Biochemist: A tyrosine on one of the target's strands catches my eye, because two loops of the starting nanobody meet at it. The target is a DUF2958 domain-containing protein from Desulfovibrionaceae.

Its sequence is: MTTKSKGLVPRMPRLYETEDTPADEKLIWAHFFFGDSHWYAAEFDGKDTFFGYAVLNGDMMNSEWGYFSLAELTELKVGPFVVCVEDGWRVREFKEVMSERHGGGWNG

The nanobody starts as: QVQLVESGGGLVQPGGSLRLSCAASGFPLSYFAMNWVRQPPGKGLEWVSGISIDGGRTTYADSVEGRFTIIRDNDKKMVYLQMTSLKTEDTAVYYCAREKRRNPFFSGGEFDVEGQGTQVTVSS

A model of the two together, with the target as the first chain:
Amino acid sequence: MTTKSKGLVPRMPRLYETEDTPADEKLIWAHFFFGDSHWYAAEFDGKDTFFGYAVLNGDMMNSEWGYFSLAELTELKVGPFVVCVEDGWRVREFKEVMSERHGGGWNG
Amino acid sequence: QVQLVESGGGLVQPGGSLRLSCAASGFPLSYFAMNWVRQPPGKGLEWVSGISIDGGRTTYADSVEGRFTIIRDNDKKMVYLQMTSLKTEDTAVYYCAREKRRNPFFSGGEFDVEGQGTQVTVSS
């Protein structure tokens, strides 16, 4: 099945639910950002923990899949600036997101 | 039954090579950063090498860099440690260890599952 799931009433998969999907084909359901830092969420435990892909300070070489906390993102502040959630996010495959937003060159 | 089982240890001469294997079961290996640690005779645990969730980043203790290579095969649920140019100082029990959920925002480093270990003896 391709990444076209917009006609369903789906929620982001729970942790480990996409184990059988290759990383580059996992759907990205949300994009959080702060400056050149980006968090692309693929799975969520329903409470606090996302599994997804992080790019910190534009550093694609050290970008990686991992876990990040909703609470920690919500609490991140530098002066008046906070982590934002991208409005109007279109759910699509990780490789498509990376090609569009970072020109390719992801780890994984 | 989350389990890690190491194998491939043995007796080898200095300068030799050995490949350690770690078979993971009971959990989805592809969601965890993995590490090798070792315990030399009469000493505490020493971190050896680590590999990120996606395999894109590997790290090594200074004492093994350039000689050891950590590898993961998520489809086969295996982690390996390829050891070359072995020295008598590499003699130890080697353990495969699962890292608590890696957070790219914060450094990891705590382990929540280890195997039983495999003995490596480097001796003339």

Structural biologist: That is the target's Y67, numbering each chain sequentially, with no antibody scheme. None of these binders has been made or assayed, so every structure and outcome is a prediction.

Biochemist: The first round puts D54->H + P104->T into the binder's CDR2 and CDR3 loops. What happens?

Structural biologist: The predicted effect is neutral, so the starting design stays. H54 keeps the aspartate's contacts with target W65 and G108 and adds A23. T104 gives up the proline's place against target A54, E64 and G66, and binder R102 loses its bonds to E64 and Y67. Gains and losses may cancel.

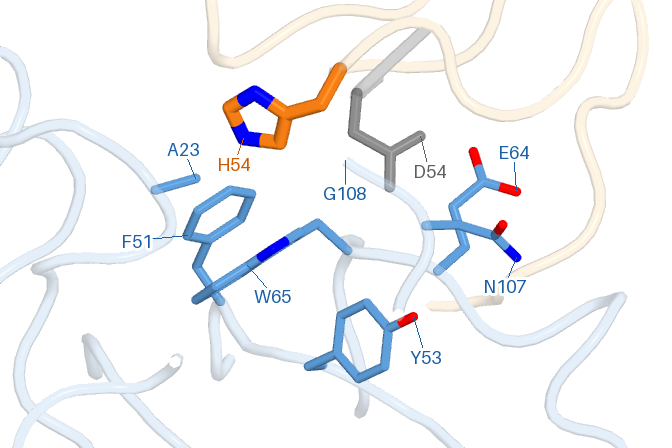
D54->H with target A23, W65 and G108, showing the old side chain in gray, the new in orange and the target in blue. Throughout, dashed lines are the polar contacts of just the one model drawn; the text goes by what most predictions agree on, which may be fewer bonds.

Biochemist: What about I53->P + P104->G?

Structural biologist: It ranks far lower. Binder I53 lies against target F51 and W65, and P104 against A54, E64 and G66. Both swaps alter backbone flexibility, but the variant cannot be placed reliably, so the cause is uncertain.

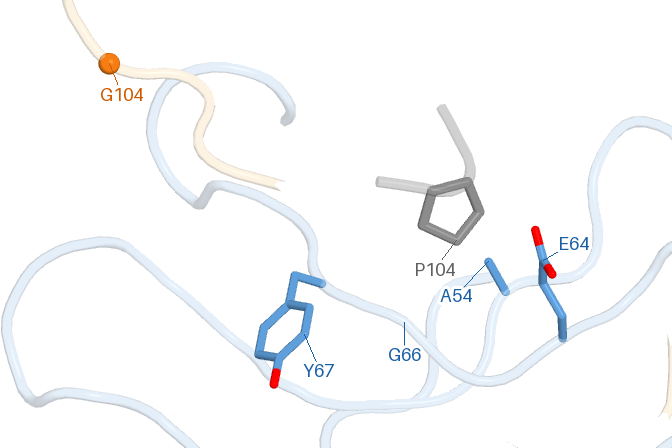
P104->G laid onto the earlier pose, with target A54, E64 and G66.

Biochemist: And D54->F + P104->T?

Structural biologist: Predicted affinity rises, and this becomes the best design so far. F54 adds target A23 and F51 to W65 and G108, while T104 only grazes Y67 and F68. Binder S52 gains a hydrogen bond to the target's G108 backbone, and R57 meets target N107. Only position 54 differs from the first round, so phenylalanine seems to suit this hydrophobic patch better than the more polar histidine.

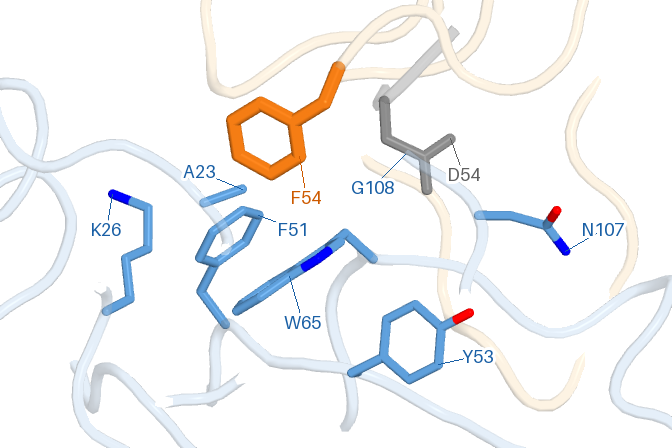
D54->F among target A23, F51, W65 and G108.

Biochemist: With that pair carried forward, what does S30->Y do in CDR1?

Structural biologist: It is predicted to be very harmful. The serine just brushes target E19, and the variant has no dependable pose. There may be no room for a ring.

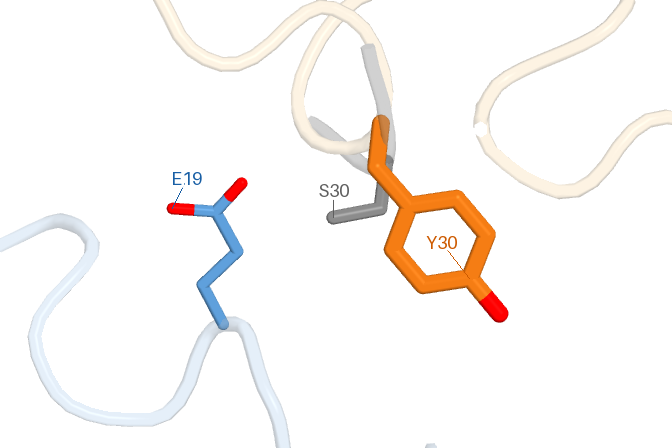
S30->Y beside target E19.

Biochemist: How does I53->A + T104->G fare?

Structural biologist: It ranks lower. Binder A53 loses the isoleucine's contact with target F51, presumably being too short. G104 gains a backbone hydrogen bond with target Y67, which apparently does not compensate.

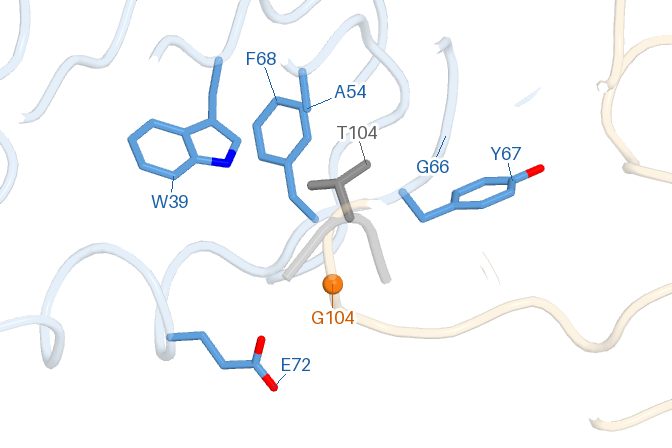
T104->G with target W39, Y67 and F68.

Biochemist: Next is N103->V, in CDR3.

Structural biologist: That swap is predicted to boost binding greatly, and it is kept. The asparagine only skims the target, whereas valine settles against A54, E64, G66, Y67 and F68, its backbone hydrogen bonding to W39 and Y67. Binder R101 trades packing on Y67 for a backbone bond to it and a salt bridge with target E64, while binder K100 takes up the packing. A compact, beta-branched residue probably suits lying extended along this strand.

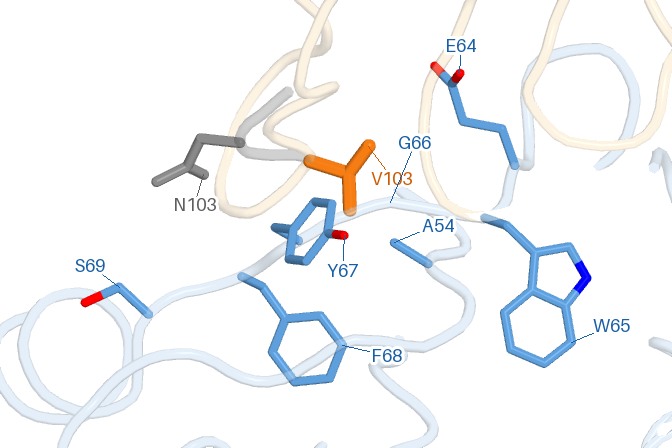
N103->V with target A54, E64, G66, Y67 and F68.

Biochemist: What comes of F54->T + R101->N?

Structural biologist: Predicted affinity falls sharply. Binder T54 reaches only target G108, abandoning A23, F51 and W65. N101 still hydrogen bonds to target E64 and Y67, but has no charge for the salt bridge. Either loss could matter.

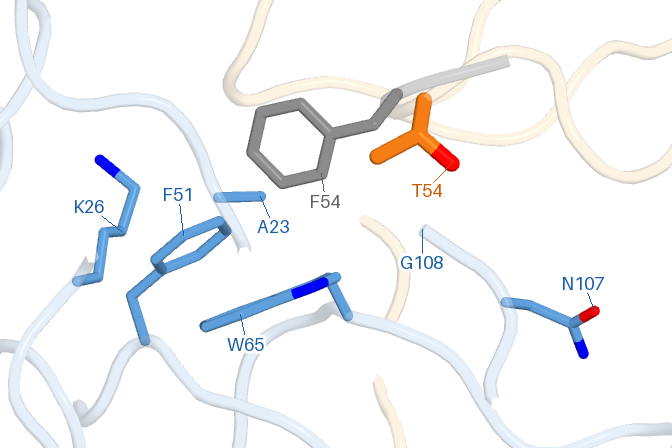
F54->T with target A23, F51, W65 and G108.

Biochemist: And Y31->P + R57->E, across CDR1 and CDR2?

Structural biologist: The predicted effect is strongly negative. Binder Y31 sits among target Y16, E19, E43 and F51, hydrogen bonding to E43 and the E19 backbone. Proline still touches Y16 and F51 but loses both bonds. Meanwhile E57 drops the arginine's contacts with target N62 and N107.

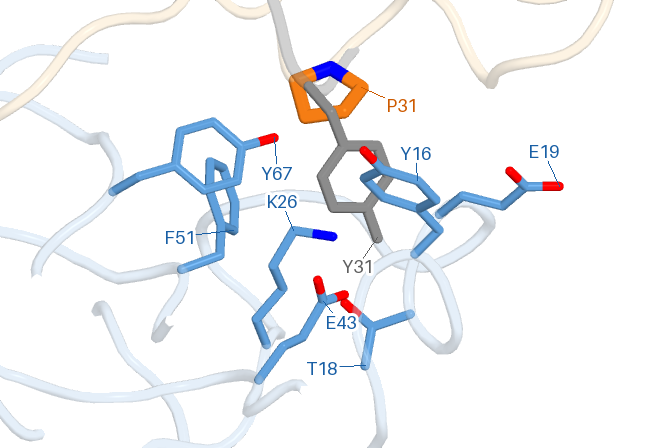
Y31->P with target Y16, E19, E43 and F51.

Biochemist: What about two rings in CDR2, S52->Y + G56->Y?

Structural biologist: They are predicted to be harmless but no help, and are not kept. Both tyrosines lean on target E64, and Y56 also on N107 and G108. Losing the S52 hydrogen bond and F54's contact with target G108 may offset that.

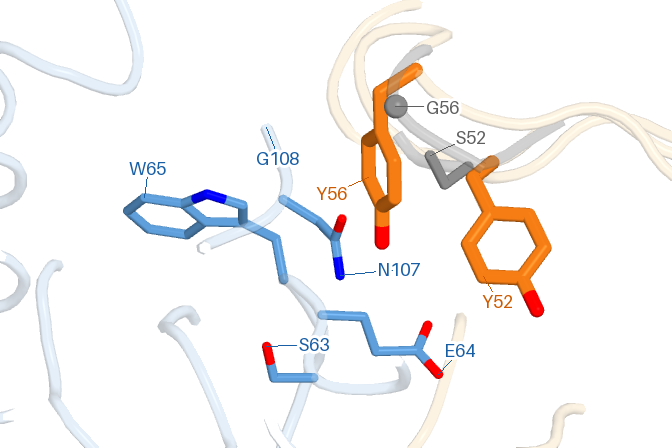
S52->Y + G56->Y with target E64, N107 and G108.

Biochemist: Then F32->Y + F106->G?

Structural biologist: This ranks higher and becomes the best design so far. Binder F32 hardly reaches target Y16, while tyrosine, with its added hydroxyl, rests against it and forms a hydrogen bond. Position 106 only brushes target L56 either way, and binder Y31 loses its backbone bond to Y67. The Y16 contact is a plausible cause, though neither swap is seen alone.

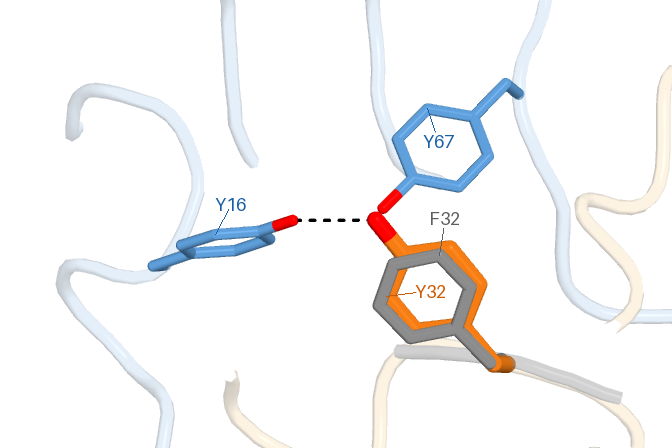
F32->Y with target Y16 and Y67.

Biochemist: From there, what does F54->G + T104->P do?

Structural biologist: It is predicted to diminish binding severely. Glycine replaces the ring's packing with just a backbone bond to target G108. By now binder T104 touches target F68 and L73 and hydrogen bonds to W39, S69 and E72, whereas proline sits on A54 and G66. The pose shifts, and the binder's R101 salt bridge goes too.

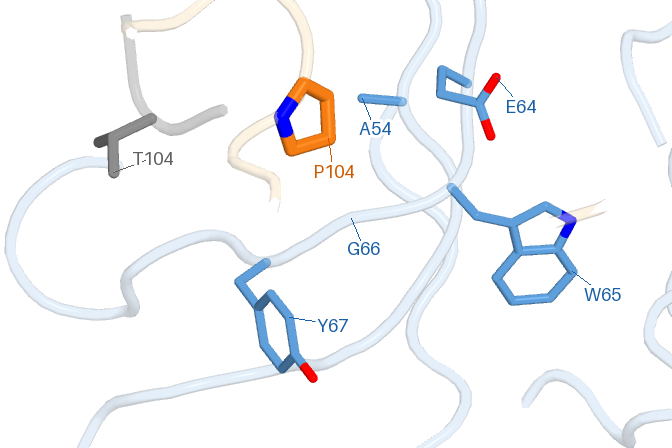
T104->P with target A54, G66 and Y67, the old binder laid onto the new pose.

Biochemist: How about the binder's S107->N?

Structural biologist: The ranking is about the same, so serine stays. Its hydrogen bond to target E64 gives way to glancing contact with N62 and E64, suggesting that this bond matters little.

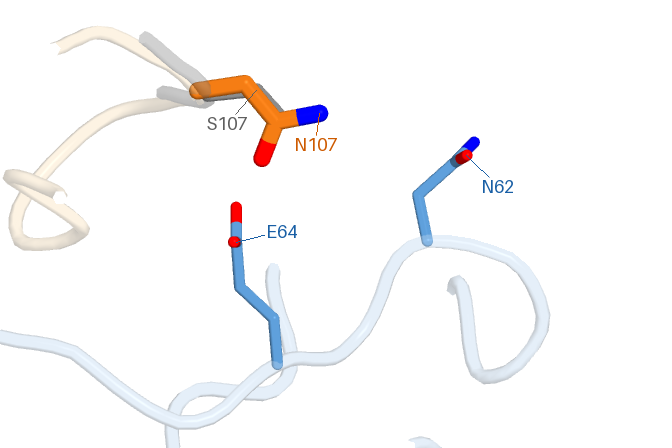
S107->N beside target N62 and E64.

Biochemist: And Y31->L + V103->Y?

Structural biologist: Predicted affinity falls steeply, and no trustworthy pose emerges. Leucine lacks the hydroxyl that binder Y31 offers near target E19 and E43, and tyrosine may be too bulky for valine's place over target G66. Both explanations are conjecture.

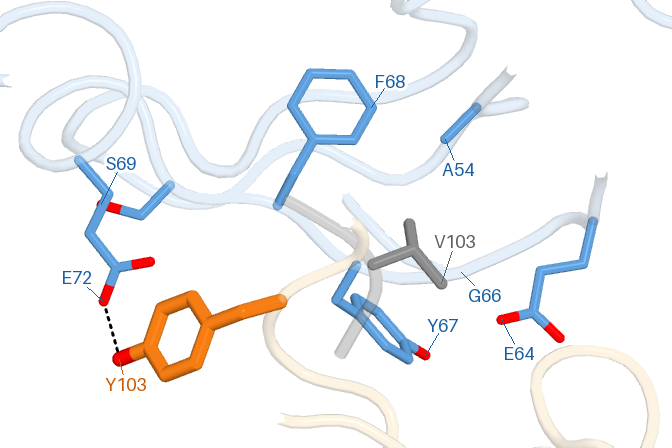
V103->Y with target A54, G66, Y67 and F68.

Biochemist: What does the round with I53->P + T104->V show?

Structural biologist: It ranks far lower. Binder P53 keeps target W65 but loses F51. Valine has threonine's shape without the hydroxyl, and touches target W39 and F68 with none of the former hydrogen bonds. Binder R101 also loses its bonds to E64 and Y67.

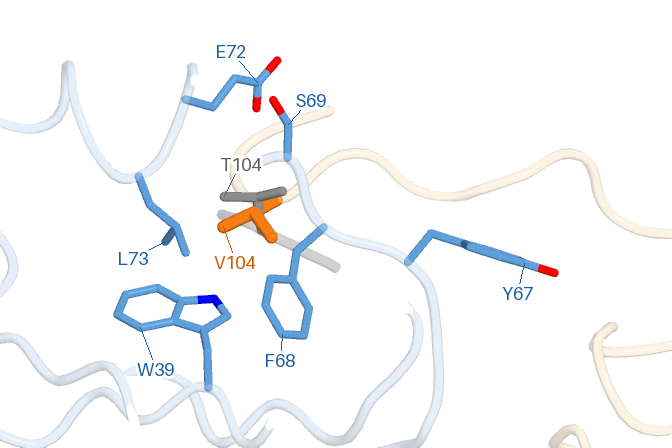
T104->V with target W39, F68, S69 and E72.

Biochemist: What of Y32->L alone?

Structural biologist: The predicted effect is large and negative. Leucine loses both the packing and the hydrogen bond with target Y16, which supports a role for tyrosine's reach and hydroxyl here.

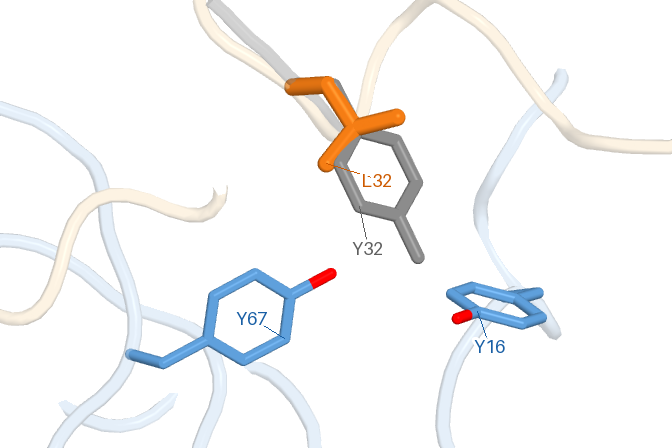
Y32->L with target Y16 and Y67.

Biochemist: I53->A + T104->G comes up again, on the current design. What happens?

Structural biologist: It is again predicted to be harmful. Binder A53 loses target F51 and W65, while G104 gives up the hydrogen bonds to W39, S69 and E72. Both residues seem too small to maintain their contacts.

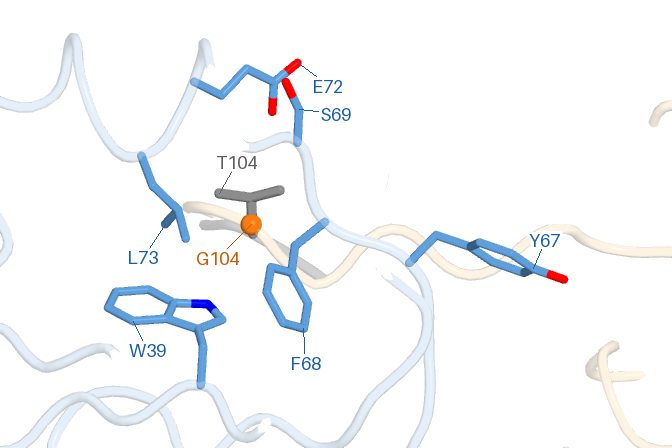
T104->G with target W39, F68, S69 and E72.

Biochemist: And R57->Y + V103->D?

Structural biologist: That ranks much lower. Binder Y57 only skims target N62 and N107. D103 loses valine's packing and its backbone bond to target Y67, perhaps because a carboxylate is costly to bury near the acidic E64 and E72.

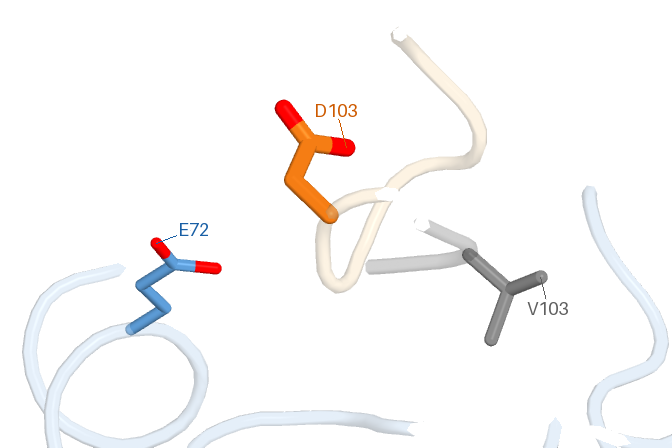
V103->D with target E72, the old binder laid onto the new pose.

Biochemist: What does R102->G do?

Structural biologist: It is predicted to diminish binding greatly, which the contacts do not really explain. The arginine only grazes target Y67 and E72, and glycine still grazes Y67. Binder V103 does stop packing against Y67, so glycine may loosen the loop.

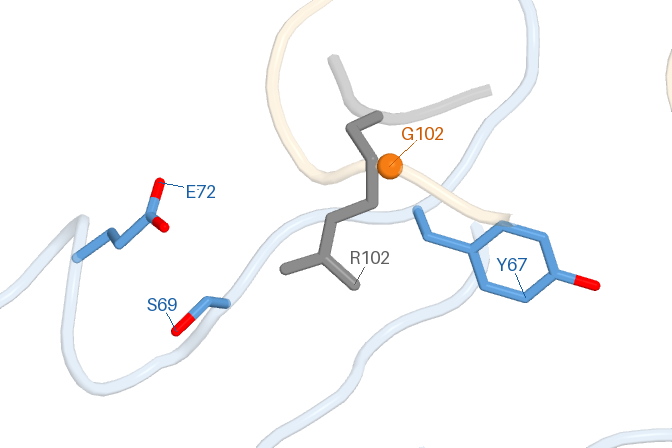
R102->G with target Y67, S69 and E72.

Biochemist: Which design is best overall?

Structural biologist: The one carrying F32->Y + D54->F + N103->V + P104->T + F106->G. It ranks far higher than the start, with a confidently predicted interface.

Its sequence is: QVQLVESGGGLVQPGGSLRLSCAASGFPLSYYAMNWVRQPPGKGLEWVSGISIFGGRTTYADSVEGRFTIIRDNDKKMVYLQMTSLKTEDTAVYYCAREKRRVTFGSGGEFDVEGQGTQVTVSS

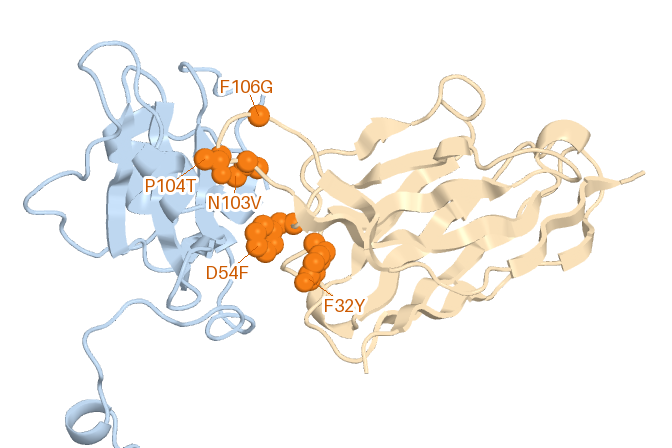
The final complex, with the target pale blue, the binder pale orange and side chains that differ from the start as orange spheres.

Biochemist: So what does this target want from a binder?

Structural biologist: In CDR1, the predictions favor tyrosines at 31 and 32, packing and hydrogen bonding around target Y16, E19 and E43. In CDR2, they favor hydrophobic I53 and F54 over target F51 and W65. In CDR3, they favor a positive charge at 101 for target E64, a compact valine at 103 along the Y67 strand, and threonine's hydroxyl at 104 near S69 and E72.

They argue against shrinking 53 or 54, tyrosine at 30, leucine at 32 and glycine at 102. Proline at 31 or 53 and a bulky or acidic residue at 103 also look unfavorable, though that evidence, like the evidence on shrinking, comes only from paired swaps.